The binder covers a patch on a NUDIX hydrolase from Lachnospiraceae made of one face of a helix, the loop that follows it and a second loop alongside. Charged side chains line the helix, while the loops offer small residues and exposed backbone.

Target sequence: MSELRDRNGLTEEEYLKSYDPDKWKKPSLTADICIISKKGSEKKVLLIKRGNHPCLGKWAFPGGFSEEGERIEETATRELLEETGIAMTPKELTLVGVYSKPGRDPRGWTVSAAYLAVVDPDKVRPIAADDAADAGWFTVIAEDGNIRFLNAETELTLKDLAFDHDDIMMDALKKS

Starting binder, a 70-residue minibinder: QVAFMNYDGAEEIELDDGSILTIAVLDEYVFVRVNGKNRRFRKSTFKPELLEVELSPEIAEYLREFVRSR

In silico complex, binder last:
């Protein structure tokens, strides 16, 4: 086992010693998380209004870039915590899909793992004003093939979502 | 949007400077909110010193026991 050699005469250890991790270009990896608060037939989705480019002023799921040393589902729960204060663990997530269409992110080659978590509204506390001005829960209203996201201040359509989060939203809602 | 801890099993502790530290353990993770920041640590390597806040020895020991017992 430890003496297996490849066609160049290298053991695994010898091969890895010479391996160049920068030989291949790599995409940036992100996680996005769709939190749906569900009570009976009523669904609310958590969205954050983007304060920076790209897609400034559009709405997006909580999310962000992976960090070295964490699993991608840990990226999702970490970004959720940092951006919203909602504490979850990876076992509470369902994978919606991997979103890798070229050009989905104008910053460059970016792939996202998108997750869903369905939460009980009775366990989510109200938002205090001092931590987040640009986030909100939106009631999902689906009528005659159209979908809107509504709260007391704002009405959104899929066109108001950043990146490919319109596709992610529809996929996540189907799984919720 | 307000950053919240999940409140199942969370505790609030007043620090000597009057600030509030909230801590919870969920599975293998420790969640802490203090000074307006929400942080996550692995339970297996958590130490109160990682919080980068001034803690009395009594509070530091309380946090160690809180995490160990959960």
């Amino acid at each position: 086992m430890s003496e297996l050699r490849d066609r160049n005469g290298l053991t695994e250890e010898e091969y890895l010693k010479s391996y160049d991790p920068d030989k291949w270009k790599k995409p940036s990896l992100t996680a996005d998380i769709c939190i749906i608060s569900k009570k009976g037939s009523e669904k609310k989705v958590l969205l954050i209004k983007r304060g920076n480019h790209p897609c400034l002023g559009k709405w997006a799921f909580p999310g962000g870039f992976s960090e070295e040393g964490e699993r991608i589902e840990e990226t999702a729960t970490r970004e959720l915590l940092e951006e919203t204060g909602i504490a979850m663990t990876p076992k509470e997530l369902t994978l919606v899909g991997v979103y890798s269409k070229p050009g989905r992110d104008p910053r460059g080659w970016t792939v996202s793992a998108a997750y869903l978590a369905v939460v009980d509204p009775d366990k989510v506390r109200p938002i205090a004003a001092d931590d987040a001005a640009d986030a909100g829960w939106f009631t999902v209203i689906a009528e005659d093939g159209n979908i809107r996201f509504l709260n007391a201040e704002t009405e959104l359509t899929l066109k108001d979502l950043a990146f490919d989060h319109d596709d992610i939203m529809m996929d996540a809602l189907k799984k919720s | 949007q307000v950053a919240f801890m999940n409140y199942d099993g969370a505790e609030e502790i007043e620090l000597d400077d009057g600030s509030i530290l909230t801590i919870a353990v969920l599975d293998e993770y420790v969640f802490v909110r203090v000074n307006g920041k929400n942080r996550r640590f692995r339970k297996s390597t958590f130490k109160p010193e990682l919080l980068e806040v001034e803690l009395s020895p009594e509070i530091a020991e309380y946090l160690r026991e809180f995490v160990r017992s959960r």

The binder lays its strands across this patch, with its N-terminal loop beside the target's Gly85. Below, residues numbered up to 42 are the binder's, and those from 69 on are the target's. Each design is built on the best so far, called the baseline, and compared with it. All structures and binding effects here are model predictions, not experimental findings.

With Asp27Leu + Arg40Glu, the modelled interface deteriorates, and no reliable pose emerges. In the baseline, loop residue Asp27 hydrogen-bonds to Thr89 and forms a salt bridge with Lys91, neither of which a leucine side chain can do. Arg40, on the fourth strand, pairs with Glu70 and lies against Glu74, so a glutamate there probably meets repulsion. Either substitution could be responsible.

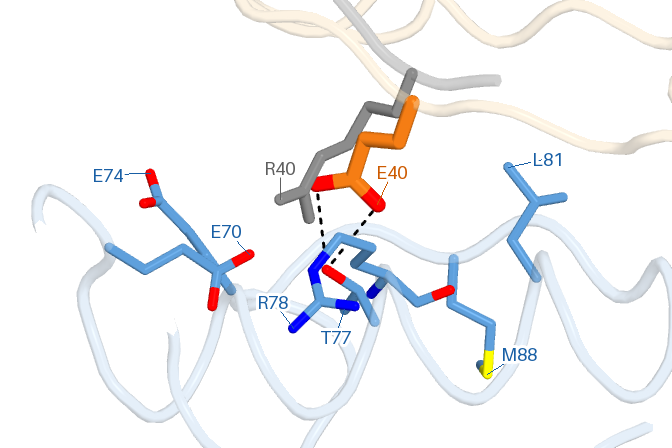
Arg40Glu near the target's Glu70, Glu74, Thr77 and Arg78, with the old side chain gray, the new one orange and target residues blue. Throughout, dashed lines are the polar contacts of just the one model drawn; only those that persist from model to model count as bonds in the text.

Leu26Lys + Phe31Met improves the modelled interface and becomes the baseline. On the second strand, Lys26 rests against Thr89 as leucine did. On the third, Met31 keeps phenylalanine's contacts with Leu81 and Ala87 but gives up Thr89. Elsewhere, Asn38 gains a hydrogen bond to the Leu81 backbone, while the binder's Asp27 and Arg33 lose their salt bridges to Lys91 and Asp131. Flexible methionine may let the strands settle better, though its effect cannot be separated from the lysine's.

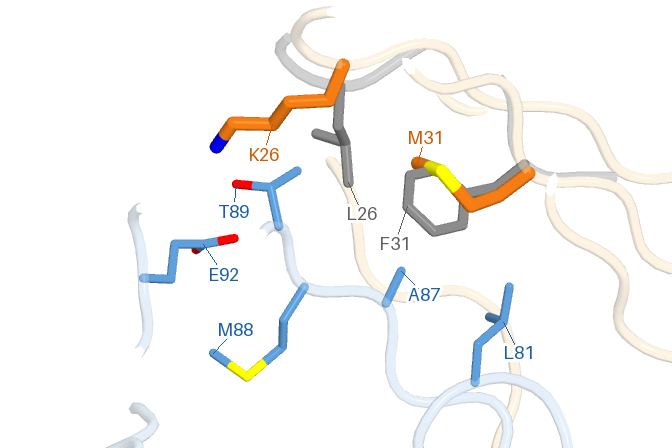
Leu26Lys and Phe31Met beside the target's Leu81, Ala87, Thr89 and Glu92.

Under Asn38Asp + Arg42Thr, the modelled interface deteriorates sharply, leaving the binder's placement uncertain. Both positions are on the fourth strand. Aspartate lacks the amide hydrogen that Asn38 can donate to the Leu81 backbone. Threonine is short and neutral, so it is unlikely to replace Arg42's salt bridge with Glu74 or its hydrogen bond to the Gly69 backbone.

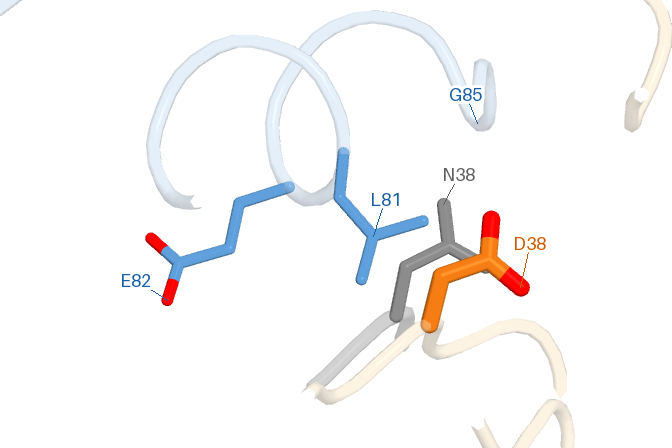
Asn38Asp with the target's Leu81, Glu82 and Gly85.

Tyr7Met + Met31Trp also brings a large deterioration, with no dependable pose. Tyr7, in the N-terminal loop, lies against Ala87 and Met88 and hydrogen-bonds to Glu92 and the Thr89 backbone. Methionine lacks its hydroxyl, while tryptophan may be too bulky for Met31's place against Leu81 and Ala87.

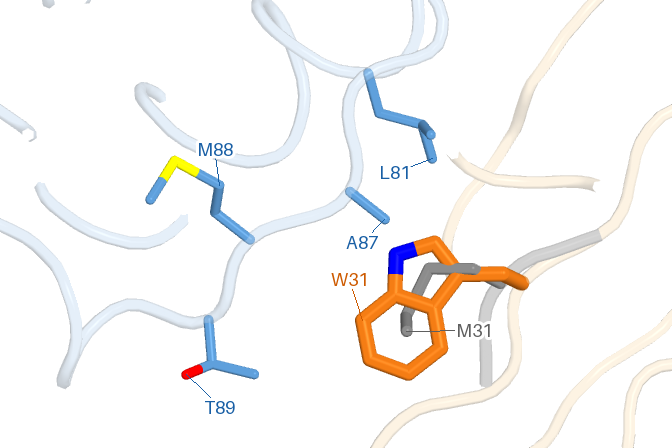
Met31Trp with the target's Leu81, Ala87, Met88 and Thr89.

The modelled interface improves with Ala3Arg + Tyr7Val, and both are carried forward. Ala3 only grazes the target, and Arg3 finds no lasting contact. Val7 retains just the packing against Ala87, but Lys26 now hydrogen-bonds to that residue's backbone, perhaps using room the tyrosine has vacated. Tyr7's hydrogen bonds are evidently dispensable, which casts more suspicion on the tryptophan in the previous design.

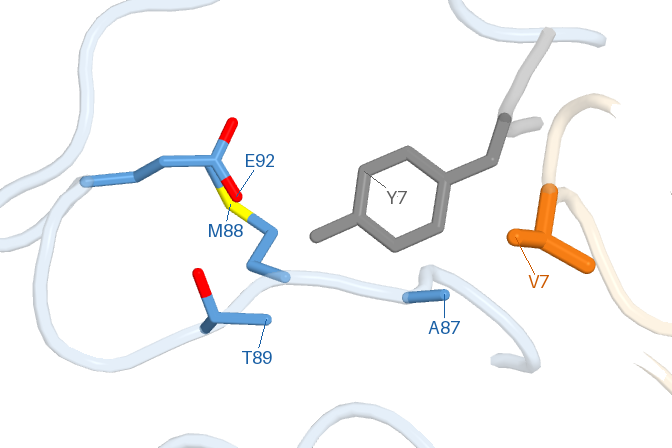
Tyr7Val beside the target's Ala87, Met88, Thr89 and Glu92.

Met31Arg + Arg39Lys makes the modelled interface deteriorate steeply, and the binder has no well-defined position. Arg39, on the fourth strand, only brushes Leu81, and lysine preserves its charge. The likelier cause is at position 31, where arginine brings a charge to the nonpolar contact with Leu81 and Ala87.

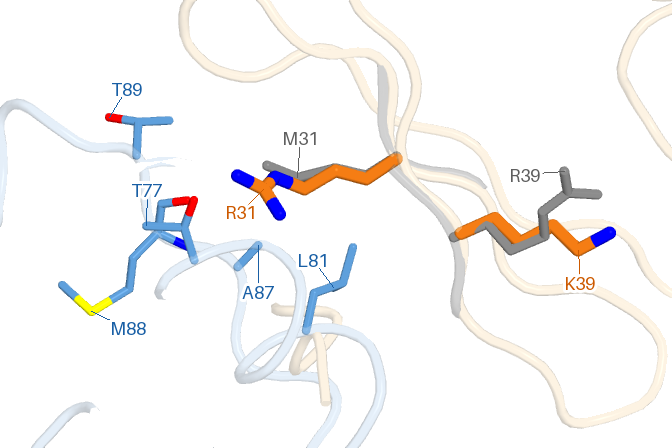
Met31Arg and Arg39Lys, overlaid on the baseline pose, near the target's Thr77, Leu81 and Ala87.

For Phe4Tyr + Lys26Tyr, the deterioration is again large and the pose unresolved. Phe4 sits against Ile127 in this baseline, where an added hydroxyl may be unwelcome. Lys26 has a salt bridge to Glu92 as well as its bond to the Ala87 backbone, and a rigid, neutral ring cannot reproduce that combination.

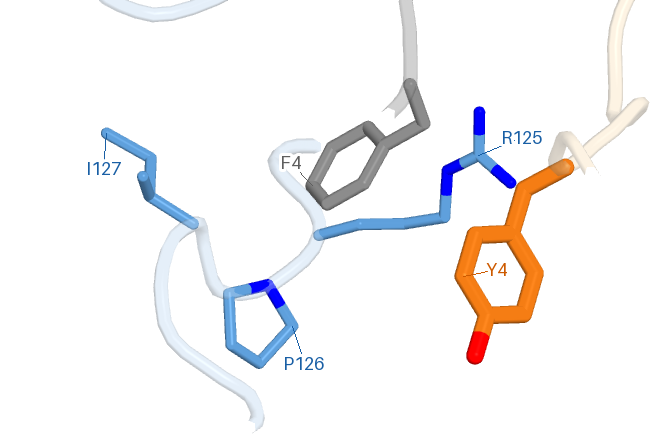
Phe4Tyr, overlaid on the baseline pose, beside the target's Arg125, Pro126 and Ile127.

The modelled interface deteriorates heavily with Phe4Arg + Tyr29Glu, which yields no trustworthy pose. Arginine puts a charge where Phe4 touches Ile127. Tyr29, on the third strand, hydrogen-bonds to Glu74 and rests against Thr89 and Pro90. Glutamate removes that ring and probably repels Glu74.

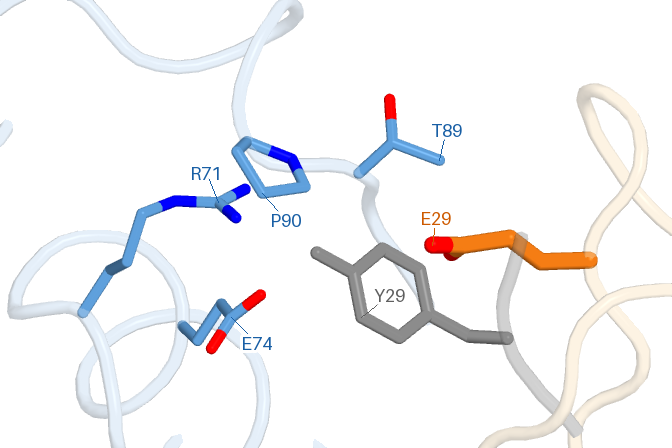
Tyr29Glu among the target's Arg71, Glu74, Thr89 and Pro90.

Met5Phe + Asn6Ala, both in the N-terminal loop, causes the modelled interface to deteriorate. Phe5 packs against Leu81, which methionine only skims, but Ala6 loses asparagine's contact with Val124 and merely grazes Gly85, Ala87 and Lys123. The new packing may not make up for that loss.

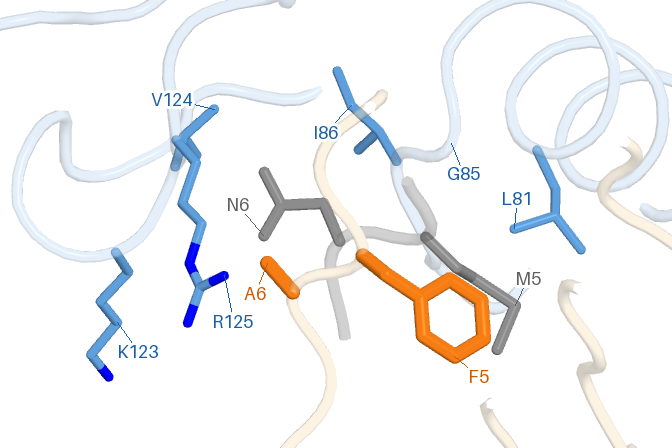
Met5Phe and Asn6Ala near the target's Leu81, Gly85, Lys123 and Val124.

With Asn6Asp + Arg42Leu, the modelled interface likewise deteriorates. Asp6 trades contact with Val124 for contact with Lys123, without forming a salt bridge. Leu42 has no persistent partner, so arginine's links to Glu74 and Gly69 are gone. Both replacements of Arg42 lack its charge and reach, suggesting that these matter despite the like charge of the target's nearby Arg71.

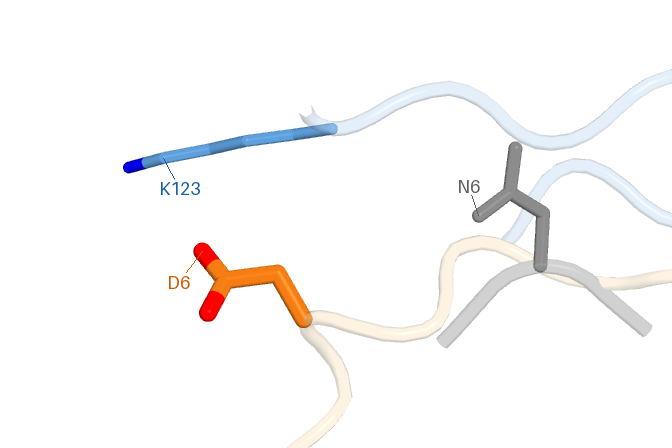
Asn6Asp beside the target's Lys123, with the baseline binder overlaid on the new pose.

Tyr29Lys + Arg40Glu produces a severe deterioration, and the model cannot place the binder with confidence. Lysine could in principle pair with Glu74, but it lacks the flat ring that Tyr29 lays against Thr89 and Pro90. Glu40 again brings negative charge toward Glu70 and Glu74.

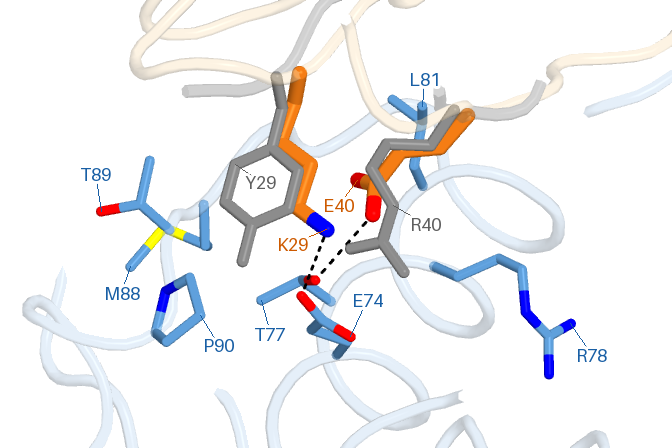
Tyr29Lys and Arg40Glu with the target's Glu74, Thr77, Arg78, Thr89 and Pro90.

The modelled interface deteriorates greatly under Asn6Ile + Asn38Val, again without a settled pose. Two polar amides become branched, nonpolar side chains. Valine cannot make Asn38's side-chain hydrogen bond to the Leu81 backbone, and isoleucine may fit poorly where Asn6 meets Val124.

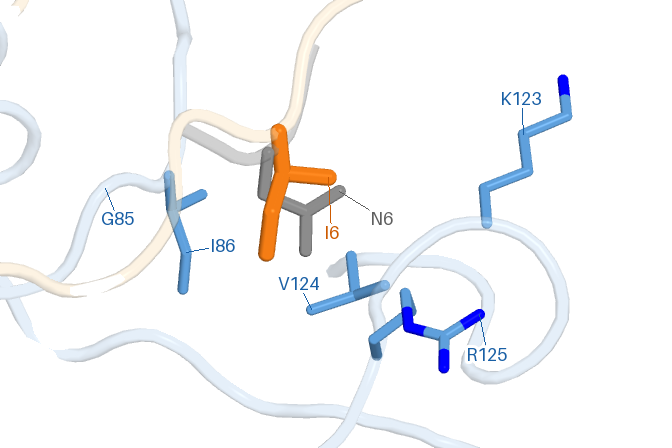
Asn6Ile near the target's Gly85, Ile86, Lys123, Val124 and Arg125.

Phe4Leu + Arg40Leu improves the modelled interface greatly and becomes the baseline. Leu4 leaves Ile127 and only brushes Leu81 and Gly85, while neighboring Met5 now packs against Gly85. Leu40 gives up arginine's salt bridge and hydrogen bonds but keeps packing against Arg78 and Leu81, and adds packing against Thr77. It also removes a positive charge from beside Arg78. Between the target's opposite charges, a compact neutral side chain may suit better than arginine or glutamate, although Leu4 could share the credit.

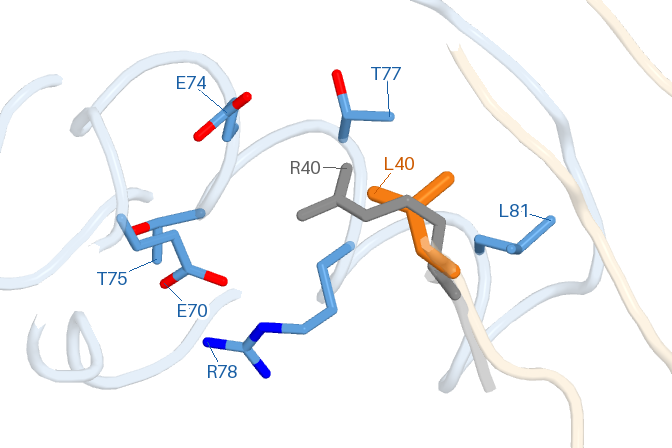
Arg40Leu among the target's Glu70, Glu74, Thr77, Arg78 and Leu81.

With Asp27Ala + Leu40Phe, the modelled interface deteriorates sharply and the pose becomes unreliable. Alanine removes a like charge near Glu92, but also Asp27's hydrogen bond to Thr89. Phenylalanine may be too large for leucine's seat against Thr77, Arg78 and Leu81.

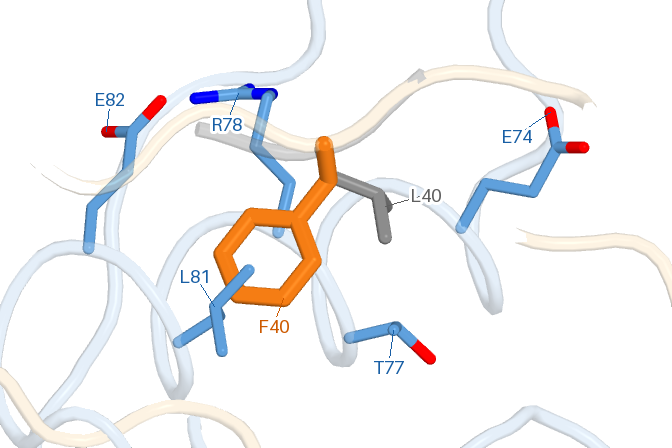
Leu40Phe, overlaid on the baseline pose, near the target's Glu74, Thr77, Arg78 and Leu81.

Tyr29Phe + Leu40Phe leads to a large deterioration, and the binder adopts a different pose. Phe29 lacks the hydroxyl that bonds to Arg71 and Glu74, and ends up against Leu81, Ala87 and Ile127. Phe40 moves off Thr77 and Arg78 to lie against Leu81, Thr84, Gly85 and Ile127. The missing polar anchor, the extra bulk or both could explain the shift.

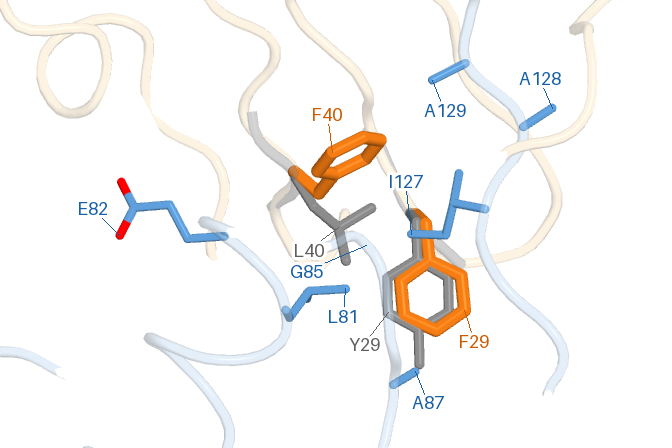
Tyr29Phe and Leu40Phe near the target's Leu81, Gly85, Ala87 and Ile127, with the baseline binder overlaid on the new pose.

The best design overall carries Ala3Arg + Phe4Leu + Tyr7Val + Leu26Lys + Phe31Met + Arg40Leu. Its modelled interface is confidently predicted and greatly improved over the start.

Final binder: QVRLMNVDGAEEIELDDGSILTIAVKDEYVMVRVNGKNRLFRKSTFKPELLEVELSPEIAEYLREFVRSR

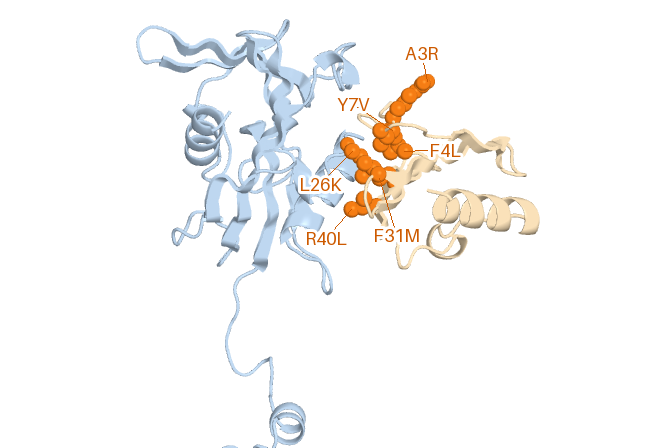
The whole final complex, with the target pale blue, the binder pale orange and the side chains that differ from the start as orange spheres.

Because substitutions come in pairs, the preference at any single position remains an inference. At the center of this site, the predictions favor medium-sized nonpolar side chains: Met31 against Leu81 and Ala87, and Leu40 against Thr77, Arg78 and Leu81. Around that core they favor well-placed polar groups. Tyr29 bonds to Arg71 and Glu74, Arg42 pairs with Glu74, Asn38 bonds to the Leu81 backbone, Asp27 bonds to Thr89, and Lys26 reaches Glu92 and the Ala87 backbone. In the N-terminal loop, Met5 makes backbone hydrogen bonds with Gly85 and Ala87, and Asn6 with Lys123, while modest aliphatic side chains serve at positions 4 and 7.

The predictions argue against tryptophan or arginine at 31, glutamate or phenylalanine at 40, and stripping the polar groups from 6, 27, 29, 38 and 42. Salt bridges are not automatically worth keeping, since some disappear as the designs improve. What the predictions favor is a snug, uncharged core ringed by well-aimed hydrogen bonds.